# A minibinder against an actinomycete acyl carrier protein

The target was an acyl carrier protein from Actinomycetes.

Target sequence: MSETLIPTTTDHLSAVQAAVADALGIDASEAVPEATLLGELGAESIDLLDILFRLERATKVKITISDIADLLQGGIPDEEFGDENEVVNDRGLTHLESVLPQFDRSRLDEPLTAEGVLGLFTVQNLTDLLTERAQAAASA

Starting binder sequence: SLFRNLVRRLLTDEMLEKMVERWGEGMDLEELFRLHDLFFGENDPDYEFRREMRRRLEEIYREWKRRQ

Backbone model:
Amino acid sequence: MSETLIPTTTDHLSAVQAAVADALGIDASEAVPEATLLGELGAESIDLLDILFRLERATKVKITISDIADLLQGGIPDEEFGDENEVVNDRGLTHLESVLPQFDRSRLDEPLTAEGVLGLFTVQNLTDLLTERAQAAASA
Amino acid sequence: SLFRNLVRRLLTDEMLEKMVERWGEGMDLEELFRLHDLFFGENDPDYEFRREMRRRLEEIYREWKRRQ
């Protein structure tokens, strides 16, 4: 019988679920992949920080809030992504569809602000980002 | 960027106080700095803001420590 002391790369979802559960004081089974962190799971900004810190300790992969911000805007200049009220325009929505697989602009019932976009970030979105960063670190 | 500006608005004295209250017993100051640095990318050009927030975090932590 073999024992593994360190999780394999296929455990990224489990690592995220554990970090979310521990930060929020909930059961890991509640952190389903589709759940939004700030909305459905009720995380506050400090909880997001807690989650990222726990993930770094568990996986050795560092994800910053700035990394999430960069993913969401994709290097598109502010004036080409949204307006002065931070409402996302058509180009910004197209980018969000490319980086948030669950996002469907046709289901919006009001203008989407930058804060509203952050509220769409899910357990699966964080898992995908972790996977991407872990693969990049392994290739370095 | 729009989202980086949003993130900067989150990093207030109130947030720093919450960080110390939540983690001050379990972390030393160096660990708190690493936690604080999770707001920023590795090569983030906003280093003056980052240093100011670290300074404020250190002051809040040391005052909290004295009250323990």

All structures and effects on binding were computational predictions rather than measurements.

## Trial 1

With serine 1 to tyrosine, phenylalanine 3 to valine, tryptophan 23 to lysine and leucine 38 to arginine in place, the binder was predicted to greatly underperform its parent, the starting design. No reliable binding arrangement emerged. In the parent, Phe3 lay in a pocket including target Leu72, Phe81 and Val117, while Trp23 and Leu38 flanked target Leu49. Shrinking one hydrophobic side chain and making the others charged plausibly undermined both sites. The parent was kept.

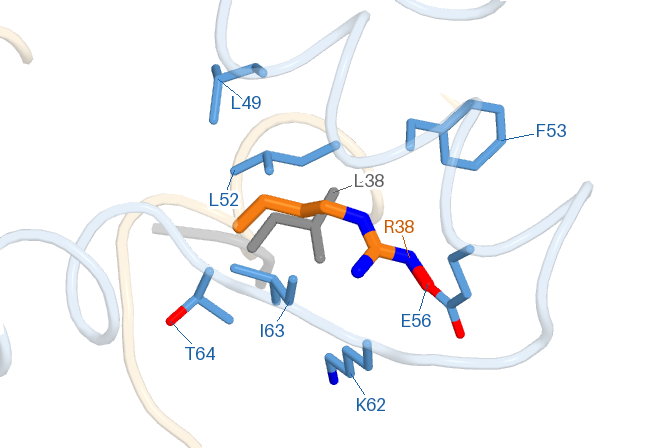
Binder leucine 38 (gray) to arginine (orange), with target residues including Leu49, Leu52 and Phe53 in blue. These views use one predicted model apiece and draw its polar contacts as dashes; the description keeps to bonds found in a majority of the models.

## Trial 2

The variant combining methionine 15 to phenylalanine and phenylalanine 40 to leucine was computed to be affinity-enhancing. Binder Phe15 preserved the contacts with target Ser45 and Ile46 and also reached Leu49. Binder position 40, formerly marginal, gained a backbone hydrogen bond to target Ser66. The binder's Lys18 and Met19 now met target Ile46, and Lys18 formed a salt bridge with target Glu44. Either mutation could have supplied the gain, and this variant became the parent.

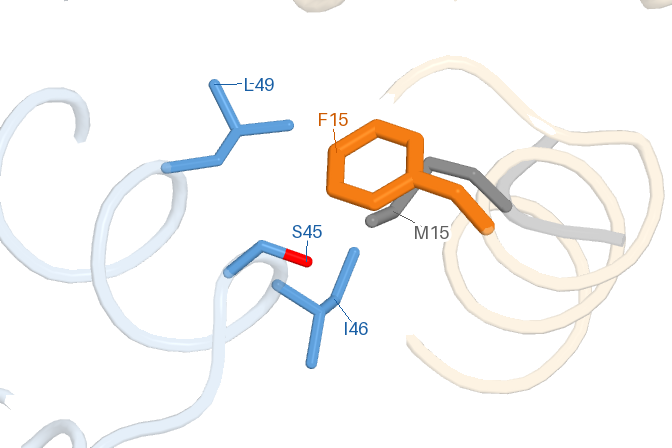
Binder methionine 15 to phenylalanine, with target Ser45, Ile46 and Leu49.

## Trial 3

The predicted verdict on leucine 10 to methionine with phenylalanine 39 to tyrosine was essentially unchanged binding. Binder Met10 reached target Leu118 as well as Ser45. Binder Tyr39 stayed against target Leu49 and Ile65 and added a main-chain hydrogen bond with Ser66. These additions brought no evident advantage, so the parent stood.

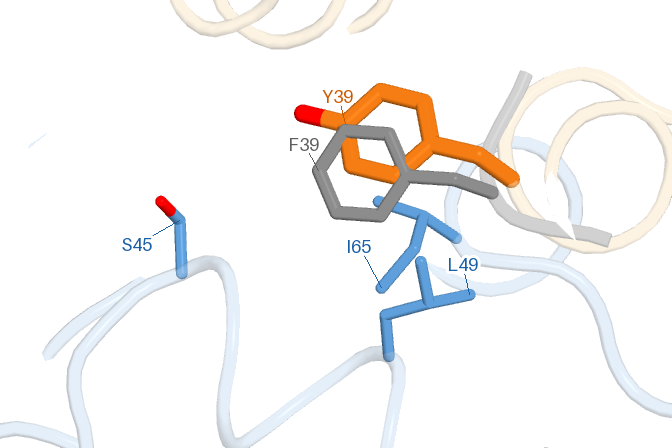
Binder phenylalanine 39 to tyrosine, with target Ser45, Leu49 and Ile65.

## Trial 4

With leucine 6 to tyrosine and tryptophan 23 to histidine in place, predicted binding fell far below the parent's. Binder Tyr6 lost the leucine's contact with target Leu118. Binder His23 hydrogen-bonded to target Asp50 but no longer covered Ile46 and Leu49. A polar bond was probably poor compensation for lost hydrophobic contact, and both mutations were dropped.

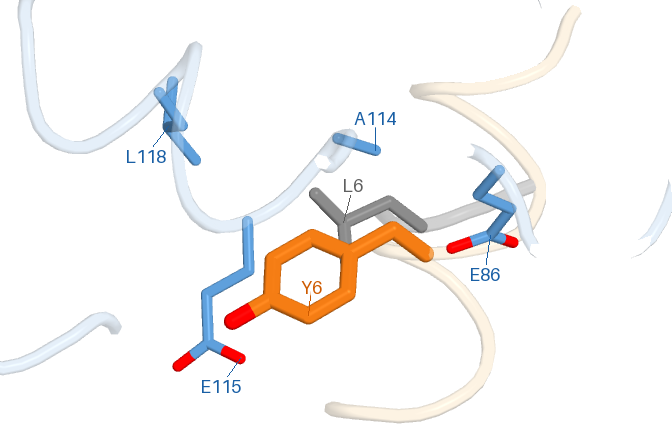
Binder leucine 6 to tyrosine, with target Ala114, Glu115 and Leu118.

## Trial 5

The variant carrying phenylalanine 3 to leucine and leucine 35 to tryptophan was modelled as affinity-lowering. Both side chains kept their partners, and binder Leu3 added a backbone hydrogen bond to target Gln73, so their contacts did not explain the decline. Binder Leu38 lost target Leu52, perhaps displaced by the bulky tryptophan. The parent was retained.

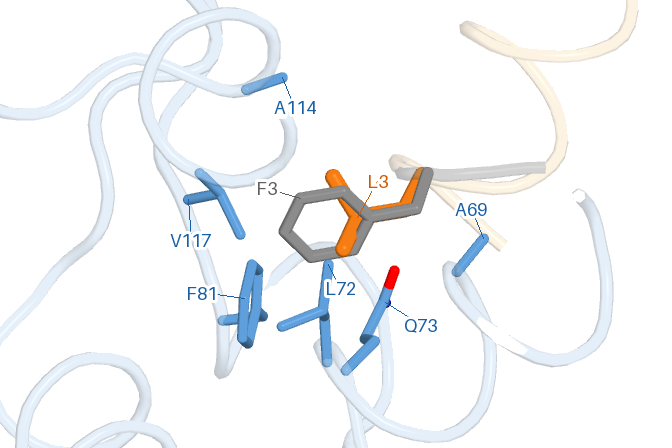
Binder phenylalanine 3 to leucine, with target Leu72, Gln73, Phe81 and Val117.

## Trial 6

The computed verdict on leucine 2 to lysine with arginine 22 to lysine was reduced binding. Binder Lys2 preserved and extended the leucine's contacts. Binder Lys22, however, held only target Asp50, whereas arginine had also paired with Asp47 and rested against Ile46. Arginine's broad guanidinium group may have spanned these acids better. Neither mutation was kept.

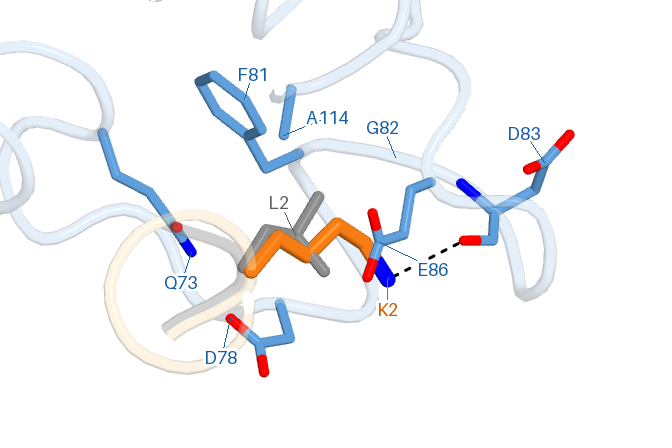
Binder leucine 2 to lysine, with target Gln73, Asp78, Asp83 and Glu86.

## Trial 7

With arginine 4 to histidine and leucine 38 to phenylalanine in place, the binder was predicted to roughly match the parent. Binder position 4 exchanged its salt bridge to target Asp70 for contact with Ala69. Binder Phe38 kept the leucine's partners and added target Glu56. A loss and a gain may have cancelled, or neither mattered much. The parent remained.

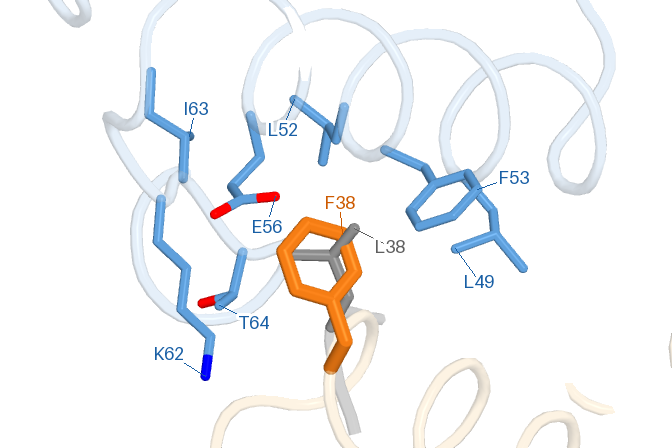
Binder leucine 38 to phenylalanine, with target Leu49, Leu52, Phe53 and Glu56.

## Trial 8

The pairing of tryptophan 23 to phenylalanine and glutamate 25 to glycine was predicted to be affinity-lowering. The smaller ring of binder Phe23 touched target Asp50 but missed Ile46 and Leu49. Binder position 25 had no persistent target contact in either form, although glycine could have loosened its helix. The variant was set aside.

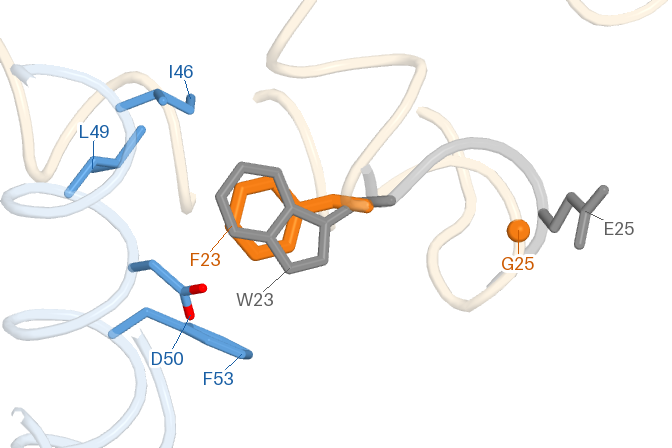
Binder tryptophan 23 to phenylalanine and glutamate 25 to glycine, with target Ile46, Leu49 and Asp50.

## Trial 9

The modelled verdict on leucine 2 to methionine with phenylalanine 15 to valine was little change in binding. The side chain of binder Met2 traded target Asp78 for Phe81 and Ala114, more suitable nonpolar partners. Binder Val15 lost target Leu49 and only grazed Ser45 and Ile46. The effects possibly offset each other, and the parent stayed.

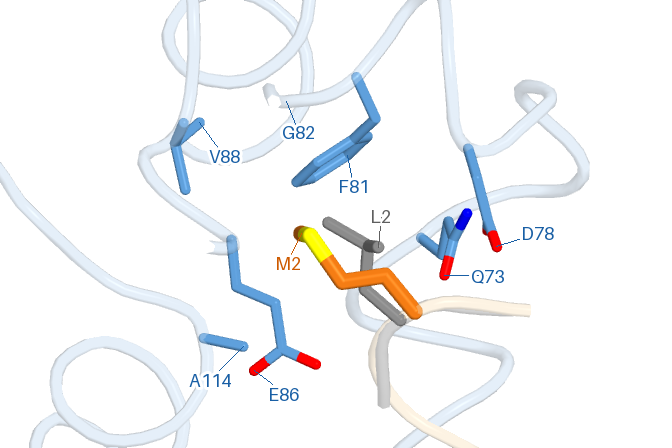
Binder leucine 2 to methionine, with target Asp78, Phe81, Glu86 and Ala114.

## Trial 10

With leucine 2 to methionine, phenylalanine 3 to leucine, valine 7 to isoleucine and phenylalanine 39 to tyrosine in place, the binder was predicted to outbind the parent. Binder Met2 added contacts with target Phe81, Gly82 and Ala114. Binder Leu3 occupied the phenylalanine's pocket and gained a backbone hydrogen bond to target Gln73, while the larger Ile7 touched target Ser66 as well as Ile65. Binder Tyr39 gave up target Leu49 but gained backbone hydrogen bonding with Ser66.

A closer fit of the first helix may have outweighed reduced contact around target Leu49, though no mutation was tested alone. All four passed into the new parent.

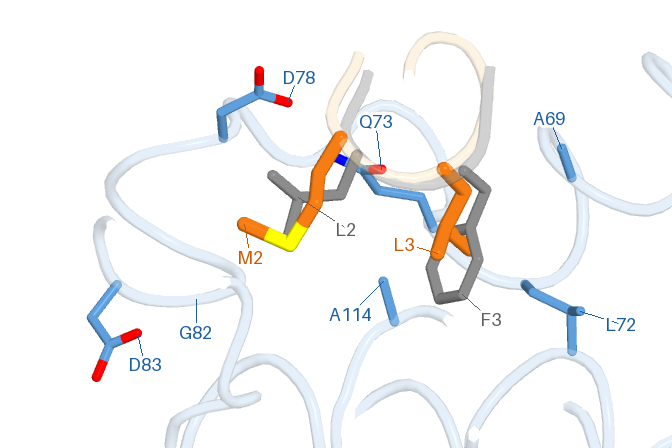
Binder phenylalanine 3 to leucine and leucine 2 to methionine, with target Leu72, Gln73, Asp78 and Ala114.

## Trial 11

The variant with histidine 36 to phenylalanine and tyrosine 47 to proline was computed to be affinity-enhancing. Neither binder position consistently touched the target before or after, so the contacts offered no explanation. An effect on the binder's own fold was one possibility. This variant became the parent.

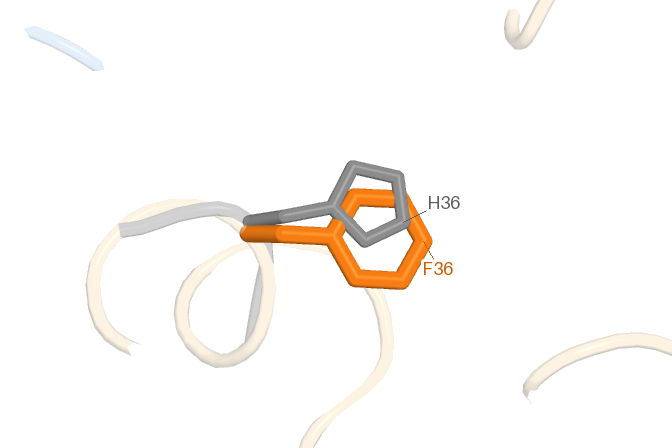
Binder histidine 36 to phenylalanine, with no target residue near enough to be drawn.

## Trial 12

The predicted verdict on serine 1 to threonine, arginine 4 to lysine, phenylalanine 15 to methionine and aspartate 37 to asparagine was reduced binding. Binder Thr1 lost the serine's hydrogen bond to target Gln73, and binder Met15 fell short of target Leu49. The binder's Lys4 still paired with target Asp70, and its position 37 stayed peripheral, making positions 1 and 15 the likelier causes. The parent was kept.

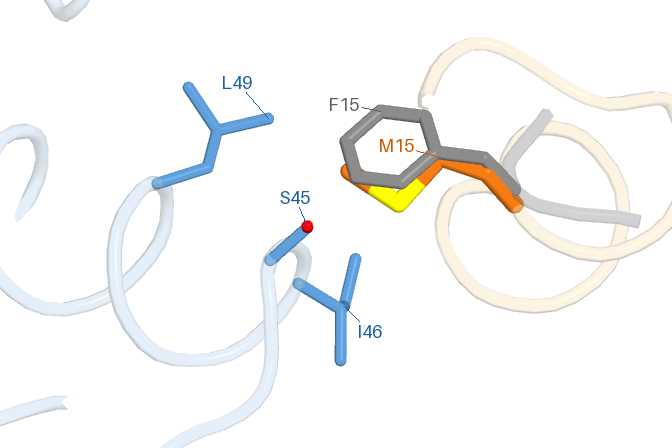
Binder phenylalanine 15 to methionine, with target Ser45, Ile46 and Leu49.

## Trial 13

With isoleucine 7 to glycine and tryptophan 23 to phenylalanine in place, the binder was predicted to underperform the parent. Lacking a side chain, binder Gly7 gave up target Ile65, Ser66 and Ala69, and binder Phe23 again missed target Ile46 and Leu49. Both mutations probably left nonpolar surface uncovered, and neither was carried forward.

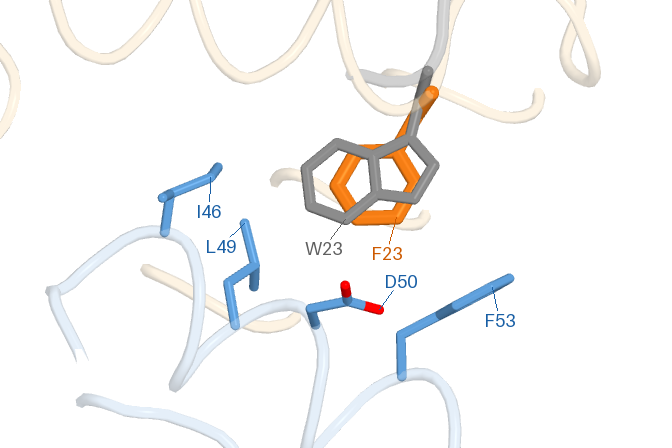
Binder tryptophan 23 to phenylalanine, with target Ile46, Leu49 and Asp50.

## Trial 14

The combination of leucine 6 to phenylalanine and leucine 35 to glutamine was modelled as affinity-lowering. Like tyrosine earlier, binder Phe6 lost target Leu118, suggesting that a flat ring fitted less well than a branched chain. The binder's polar Gln35 only brushed target Leu49 and Phe53, which leucine had covered. The parent stood.

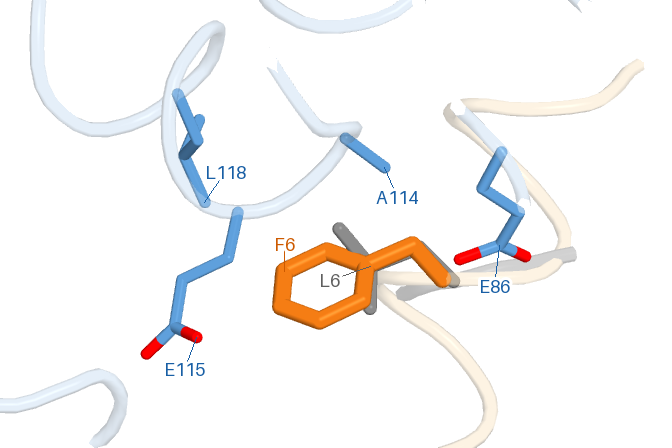
Binder leucine 6 to phenylalanine, with target Ala114, Glu115 and Leu118.

## Trial 15

The computed verdict on arginine 9 to proline with tyrosine 39 to glutamate was greatly reduced binding. Binder Pro9 lost the salt bridge to target Glu86 and probably distorted the first helix. Binder Glu39 left target Ile65 and brought a charge beside the hydrophobic Leu49, a likely penalty on an already acidic surface. The variant was discarded.

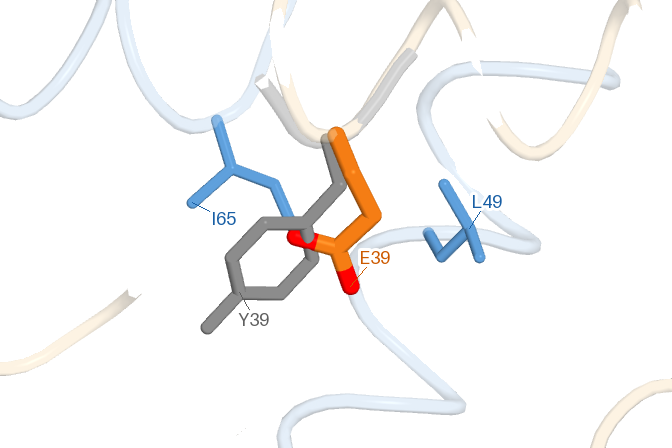
Binder tyrosine 39 to glutamate, with target Leu49 and Ile65.

## Trial 16

With isoleucine 7 to proline and leucine 40 to phenylalanine in place, the binder was predicted to fall far behind the parent. Binder Pro7 lost target Ile65, Ser66 and Ala69, and the binder's amino-terminal hydrogen bonds to target Gln73 and Asp78 disappeared. Proline lacks a backbone amide hydrogen and may have disrupted the helix. Binder Phe40 also lost the backbone bond to target Ser66. The parent was retained.

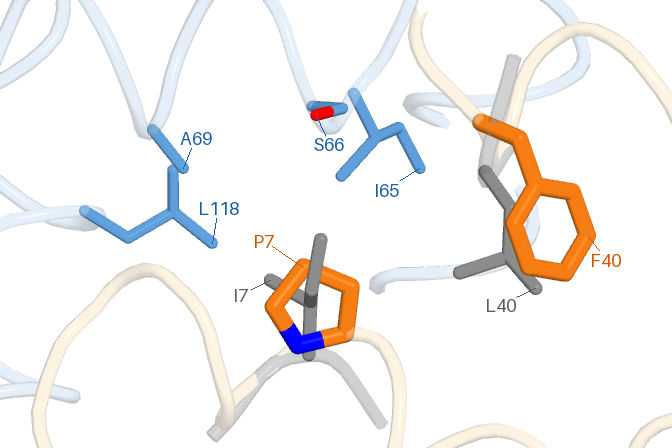
Binder isoleucine 7 to proline and leucine 40 to phenylalanine, with target Ile65, Ser66 and Ala69.

## Trial 17

The variant combining methionine 2 to serine, leucine 3 to phenylalanine, phenylalanine 15 to methionine and tyrosine 39 to phenylalanine was predicted to be strongly affinity-lowering. Binder Ser2 hydrogen-bonded to target Asp78 but lacked methionine's contacts with Gln73, Phe81, Gly82, Glu86 and Ala114. The other mutations restored starting residues. Binder Phe3 lost the backbone bond to target Gln73, binder Met15 missed target Leu49, and binder Lys18 parted from target Glu44 and Ile46. These losses probably accumulated, and the parent remained.

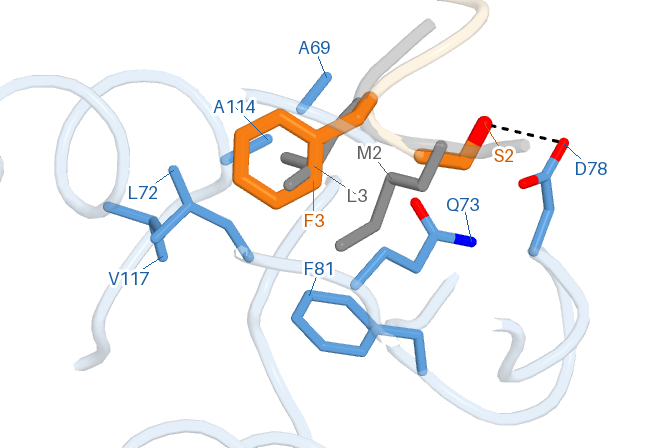
Binder leucine 3 to phenylalanine and methionine 2 to serine, with target Gln73, Asp78, Phe81 and Ala114.

## The final design and the target's preferences

The best design was that of trial 11, which also carried the mutations of trials 2 and 10. Its interface was modelled with confidence, and it was predicted to bind far better than the starting design.

Final binder sequence: SMLRNLIRRLLTDEFLEKMVERWGEGMDLEELFRLFDLYLGENDPDPEFRREMRRRLEEIYREWKRRQ

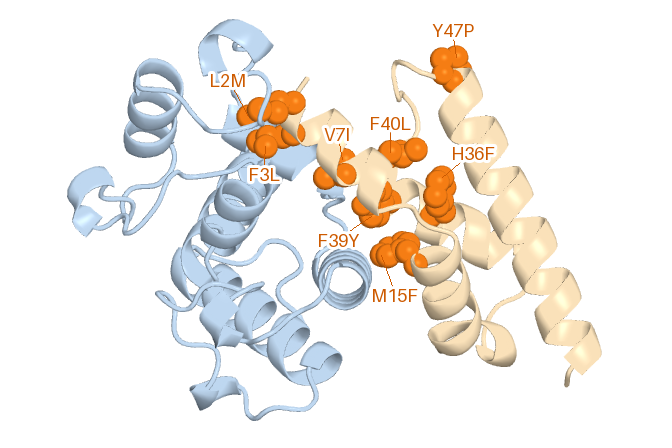
The final complex, with the target pale blue, the binder pale orange and side chains that differ from the start as orange spheres.

The predictions favored an unbroken first helix with a nonpolar face: Met2 against target Phe81 and Ala114, Leu3 in the pocket around target Leu72 and Val117, Leu6 against target Leu118, and Ile7 against target Ile65. Phenylalanine also fitted at binder position 3.

Over target Ile46, Leu49 and Phe53, they favored substantial hydrophobic side chains, notably the binder's Phe15, Trp23, Leu35 and Leu38, with phenylalanine tolerated at 38. Binder residues 38 to 40 added backbone hydrogen bonds to target Ile65 and Ser66, with tyrosine or phenylalanine at 39. Around these patches, the binder's basic Arg4, Arg9 and Lys18 paired with target Asp70, Glu86 and Glu44 respectively, and its Arg22 bridged target Asp47 and Asp50.

Because mutations always came in groups, individual preferences remained inferences. The predictions disfavored designs with proline or glycine within the contacting helices, a small residue at binder position 2 or 3, an aromatic ring at 6, a replacement for Trp23, glutamine or tryptophan at 35, or a charge at 38 or 39.